# Editing a minibinder against ubiquitin-conjugating enzyme E2 19

Target, ubiquitin-conjugating enzyme E2 19: MATVNGYTGNTPAATTPAATGSKQSAPPTKTVDSHSVLKRLQSELMGLMMGADPGISAFPEEDNIFCWKGTITGSKDTVFEGTEYRLSLTFSNDYPFKSPKVKFETCCFHPNVDLYGNICLDILQDKWSSAYDVRTILLSIQSLLGEPNISSPLNNQAAQLWSNQEEYRKMVEKLYKPLNA

Starting binder: DEDEEEEEMRREIRELMKELKRLARRFKRLRRRKDVPEEDLDKELRKIIELVDEFFDKLEKYFERKKRKQ

All structures and binding outcomes here were computed, and none was measured experimentally.

## Step 1: R14Y and F56Y

Binder Arg14, on helix 1, formed a salt bridge with target Glu62, while Phe56, on helix 2, lay against target Leu41, Gln42, Leu45 and Ile65. Judged against the starting template, the variant's predicted hold was far looser, and it was dropped. It could not be placed reliably on the target. Burying a hydroxyl among mostly nonpolar residues may have been costly, as may losing the salt bridge.

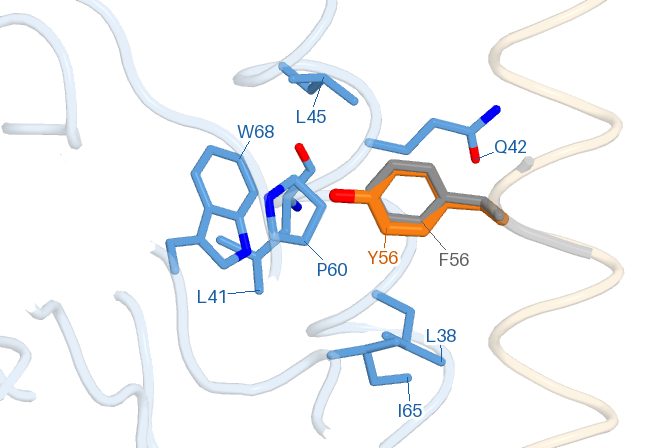
F56Y, with the old side chain gray, the new one orange and target residues, including Leu41, Gln42, Leu45 and Ile65, blue. These views use one predicted model apiece and draw its polar contacts as dashes; the text counts only contacts that most of the models share.

## Step 2: R14K and L20R

On binder helix 1, Arg14 paired with target Glu62, and Leu20 touched target Met49 and Phe59. These edits were expected to weaken binding greatly, so the template stayed. No dependable bound arrangement emerged. Lysine preserved the charge at 14, making the new charge beside a hydrophobic patch the likelier problem.

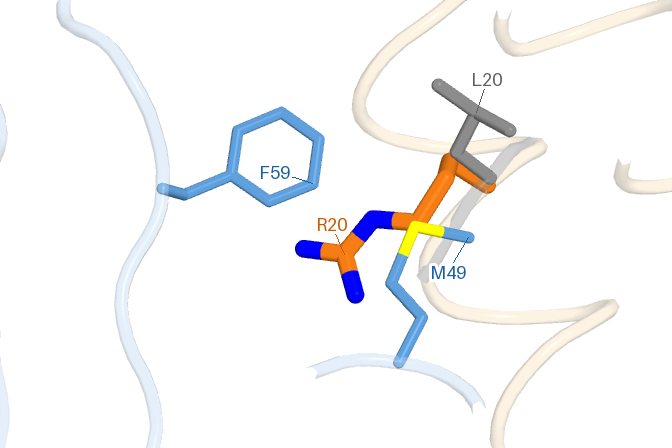
L20R, overlaid on the template's pose, beside target Met49 and Phe59.

## Step 3: K28Y and V52Q

Binder Lys28, on helix 1, hydrogen-bonded to the target's Gly51 backbone, and Val52, on helix 2, met target Gln42, Met46 and Met49. Predicted affinity fell sharply with these edits, and both were discarded. The binder's placement was too uncertain to interpret, though a polar glutamine among methionines or a lost backbone bond could have hurt.

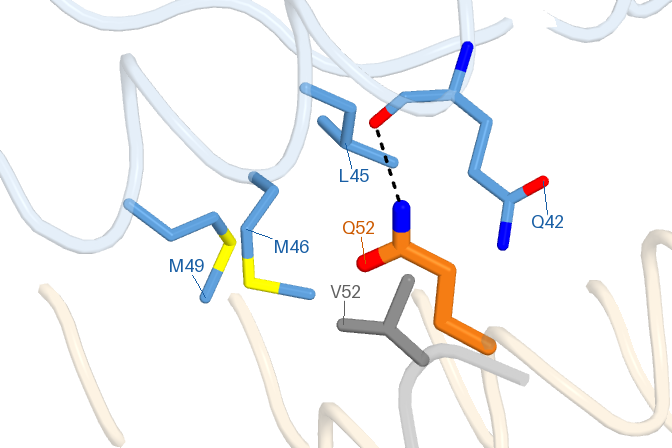
V52Q among target Gln42, Leu45, Met46 and Met49.

## Step 4: D53N and Y62N

On binder helix 2, Asp53 hydrogen-bonded to target Gln42, and Tyr62 leaned on target Asp63. The prediction placed this variant about level with the template, which was retained. Asn53 kept the hydrogen bond, suggesting that it needed no charge. Asn62 found no lasting partner and binder Ile48 left target Met46, apparently at little net cost.

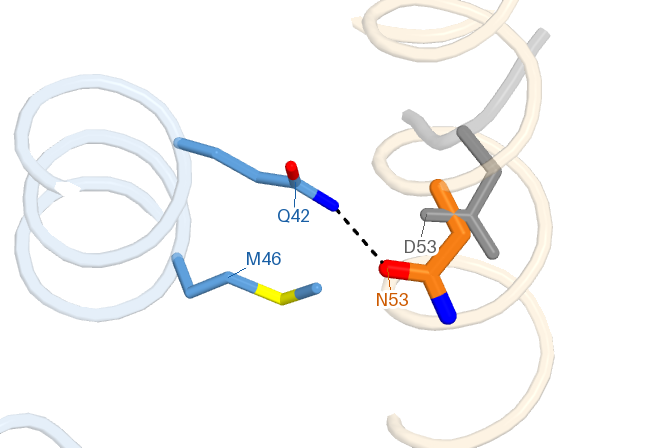
D53N near target Gln42 and Met46.

## Step 5: F56Y and L59E

Binder Phe56 covered target Leu41, Gln42, Leu45 and Ile65, while Leu59, a turn along, touched target Pro60, Glu62 and Ile65. The edited interface was modelled as much less stable, and the template stood. Tyr56 kept only Gln42 and Leu45, and Glu59 only Ile65. Binder Ile13 and Phe55 also lost packing. Both edits probably brought unwelcome polarity, and target Glu62 may have repelled the new carboxylate.

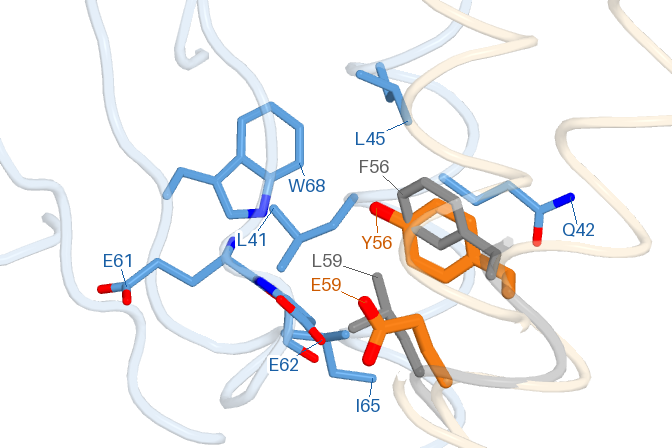
F56Y and L59E with target Gln42, Leu45, Glu62 and Ile65.

## Step 6: D3Q and F55L

Binder Asp3, early in helix 1, had no persistent target contact. Phe55, on helix 2, rested on target Leu45, Phe59 and Pro60. The predicted effect on binding was strongly favorable, and the variant became the template.

Gln3 remained unengaged, Leu55 touched only target Phe59, and binder Met17 gained target Pro60. The smaller leucine may have let the helices settle better, but the contacts did not clearly explain the gain, and neither edit was tested alone.

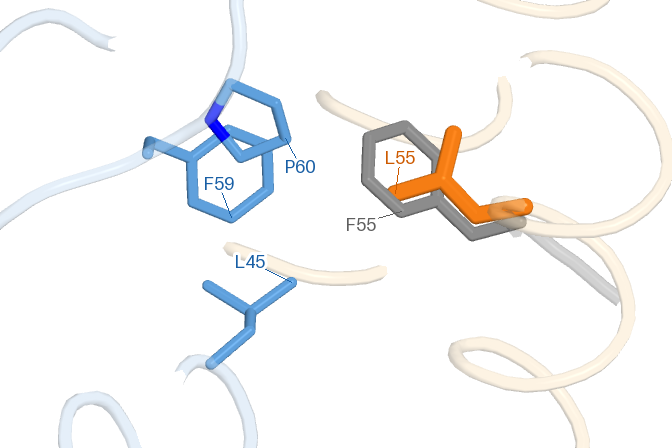
F55L beside target Leu45, Phe59 and Pro60.

## Step 7: I48V and V52I

On binder helix 2, Ile48 contacted target Met46 and Met50, and Val52 contacted target Gln42 and Met46. Against the template, the predicted hold was firmer, and both edits were carried forward.

The binder shifted, putting Val48 on target Met49 and Ile52 on target Leu45 and Met46. Binder Lys28 also reached Met49, and Arg31 bonded to that methionine's backbone. Target Glu62 gained binder Lys18 but lost Ile13 and its salt bridge to Arg14. Moving bulk one turn along the helix plausibly suited this hydrophobic surface better.

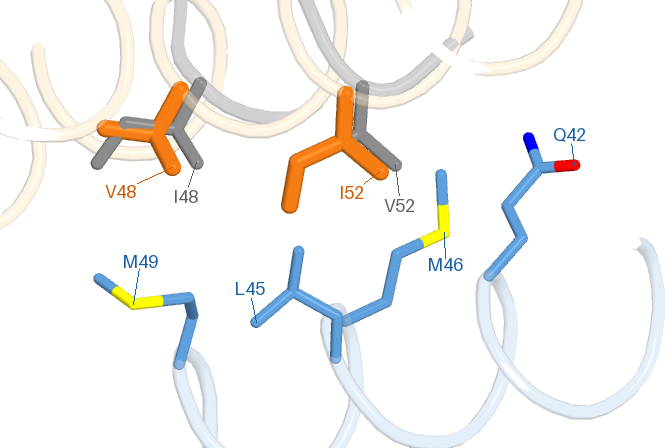
I48V and V52I near target Leu45, Met46 and Met49, with the old binder overlaid on the new pose.

## Step 8: M17V and K67A

Binder Met17, on helix 1, lay against target Pro60 and Glu62, while Lys67, late in helix 2, grazed target Asp33. The edits were expected to leave binding about as it was, and were not kept. Val17 retained only Glu62, Ala67 had no stable contact, and binder Glu60 lost target Leu38. Neither long side chain seemed essential.

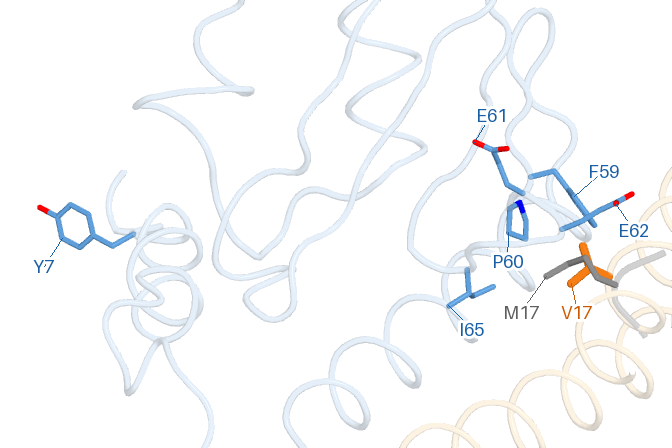
M17V near target Phe59, Pro60 and Glu62.

## Step 9: K18R and E64D

Binder Lys18, on helix 1, touched target Glu62, whereas Glu64, on helix 2, had no regular partner. Predicted affinity held roughly steady, leaving the template unchanged. Arg18 added a salt bridge to Glu62, and Asp64 stayed free. The cost of shedding water may have offset the new attraction.

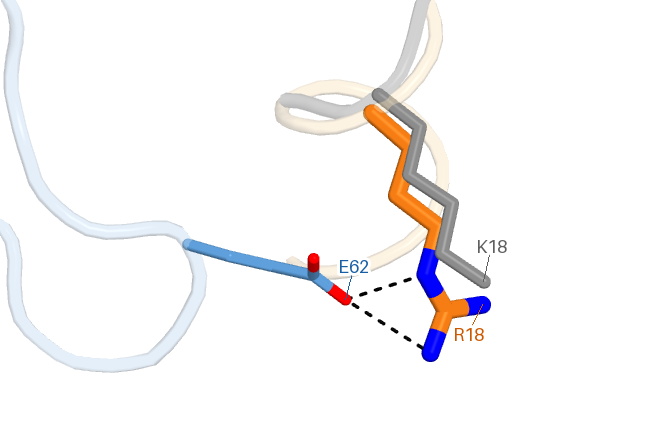
K18R beside target Glu62.

## Step 10: R10K and L59M

Binder Arg10, on helix 1, met target Thr8, and Leu59 now sat against target Tyr7 and Ile65. The prediction put this pair below the template, and it was set aside.

In a shifted pose, Lys10 touched target Glu62, and Met59 touched target Pro60, Glu62 and Ile65. Binder Arg14 regained its salt bridge, but Lys28 and Arg31 lost their contacts with target Met49. This partial reversal of step 7's rearrangement may explain the decline.

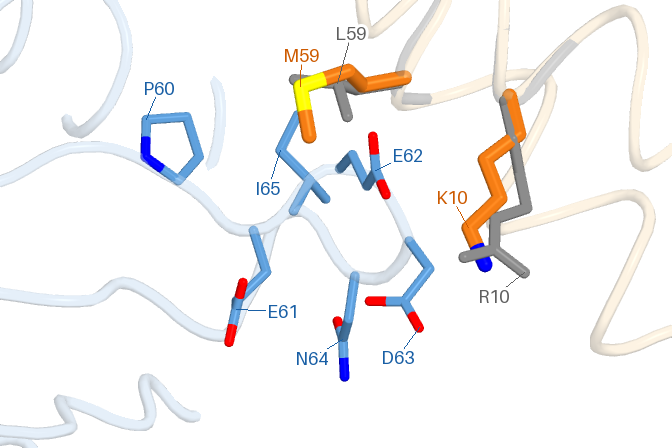
R10K and L59M near target Pro60, Glu62 and Ile65, with the old binder superposed on the new pose.

## Step 11: L45R and E60S

On binder helix 2, Leu45 brushed target Met49 and Met50, while Glu60 touched target Leu38 and formed a salt bridge with target Lys39. The resulting interface was predicted to be far less stable, and neither edit survived.

The binder moved, with Arg45 against target Met50, Ser60 scarcely reaching Leu38, and Arg31 losing its bond to the target's Met49 backbone. Either a charge beside the methionines or the missing salt bridge could have contributed.

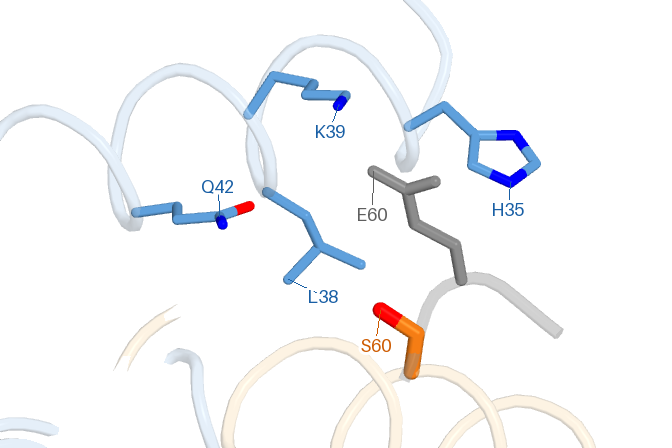
E60S with target His35, Leu38 and Lys39.

## Step 12: F27I and F56T

Binder Phe27, on helix 1, rested on target Met49, and Phe56 nestled among target Leu38, Leu41, Gln42 and Ile65. The computed effect was strongly unfavorable, so the template remained.

Ile27 hardly reached Met49, and Thr56 kept only Gln42, adding a hydrogen bond to it. The pose changed, and binder Ala24 and Lys28 also left Met49. The polar bond probably could not replace the packing of the two rings.

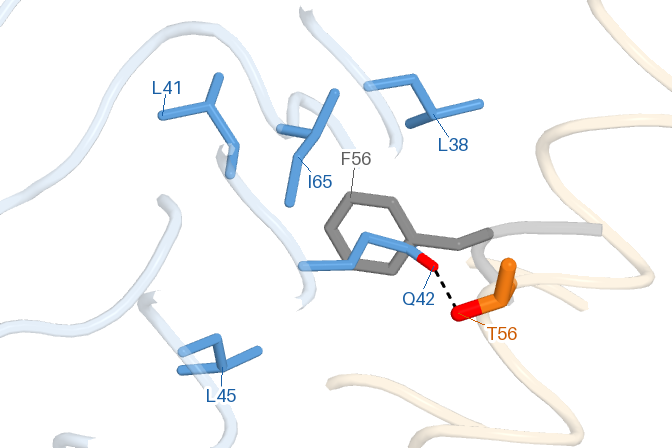
F56T among target Leu38, Leu41, Gln42 and Ile65.

## Step 13: F56L and K67D

Binder Phe56 occupied that same pocket, and Lys67 lightly touched target Asp33. Compared with the template, the modelled hold was much looser, and the pair was rejected.

Leu56 kept target Leu38 and Gln42 but missed Leu41 and Ile65, while Asp67 skimmed target Ser34. Binder helix 1 shifted toward target Asp63. Hydrophobicity without the ring's reach seemed insufficient, although the charge reversal at 67 could also have mattered.

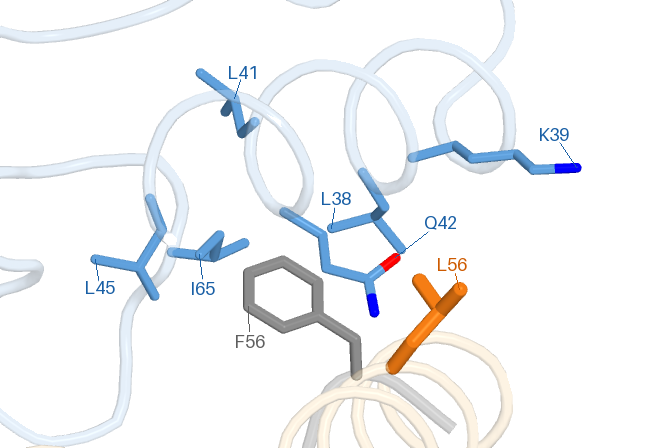
F56L with target Leu38, Leu41, Gln42 and Ile65.

## Step 14: E60S and E64D

Binder Glu60 engaged target Leu38 and Lys39, and Glu64 lacked a consistent contact. Binding was expected to stay much the same, and the template was kept. Ser60 and Asp64 both hydrogen-bonded to target His35, perhaps compensating for the lost salt bridge.

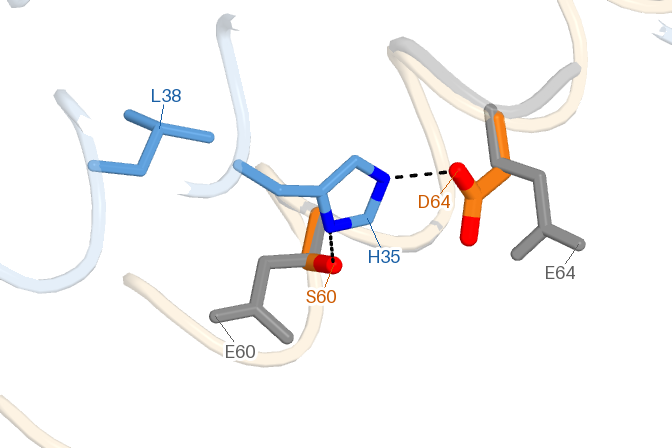
E60S and E64D near target His35 and Leu38, with the old binder overlaid on the new pose.

## Step 15: M17V and E60S

Binder Met17 touched target Pro60 and Glu62, and Glu60 touched target Leu38 and Lys39. Computed affinity was essentially unchanged, and the edits were not adopted. Val17 kept Glu62, and Ser60 again bonded to target His35. With serine tolerated twice, L45R became the likelier cause of step 11's loss.

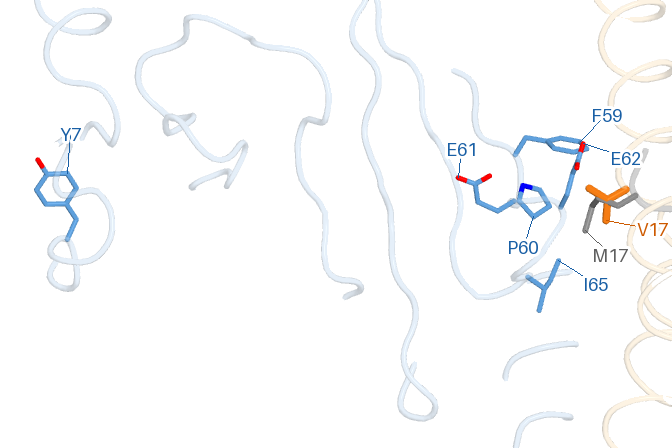
M17V beside target Tyr7, Pro60 and Glu62.

## Step 16: R14V and D53E

Binder Arg14 by now only grazed target Glu62 and Asp63, while Asp53 hydrogen-bonded to target Gln42. The prediction set the variant roughly level with the template, which stayed. Val14 remained marginal, and Glu53 traded the hydrogen bond for packing against target Met46. Neither original side chain appeared critical in this pose.

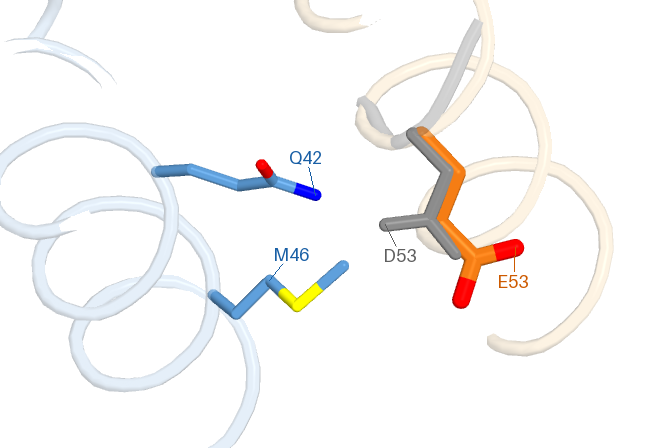
D53E near target Gln42 and Met46.

## The final design and what the predictions favored

The best design came from step 7. It carried D3Q, I48V, V52I and F55L, and was predicted to bind far better than the start.

Final binder: DEQEEEEEMRREIRELMKELKRLARRFKRLRRRKDVPEEDLDKELRKVIELIDELFDKLEKYFERKKRKQ

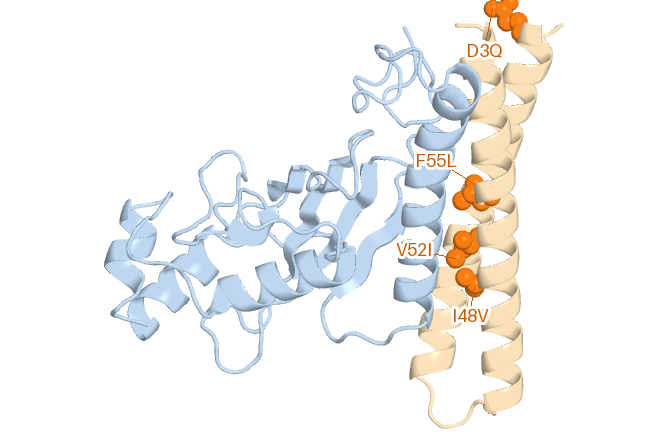
The final complex, with the target pale blue, the binder pale orange and the side chains changed by D3Q, I48V, V52I and F55L as orange spheres.

The predictions favored a closely fitted hydrophobic face on binder helix 2. Phe56 appeared central, reaching target Leu38, Leu41, Gln42 and Ile65. Every variant replacing it fared far worse, though each carried a second edit. Aliphatic residues suited the positions around it: Val48 on target Met49, Ile52 on target Leu45 and Met46, Leu55 near target Phe59, and Leu59 on target Tyr7 and Ile65.

On binder helix 1, the favored pose put Leu20 and Lys21 against target Phe59, and Ala24, Phe27 and Lys28 around target Met49, with Arg31 donating hydrogen bonds to the nearby target backbone. Binder positions 14, 17, 18, 53, 60 and 64 tolerated some change in that pose, and an extra salt bridge brought no evident gain.

The predictions argued against shrinking or hydroxylating Phe56, placing polar or charged side chains at binder positions 20, 45, 52 and 59, and loosening the grip around target Met49, although each of these lessons rested on paired edits.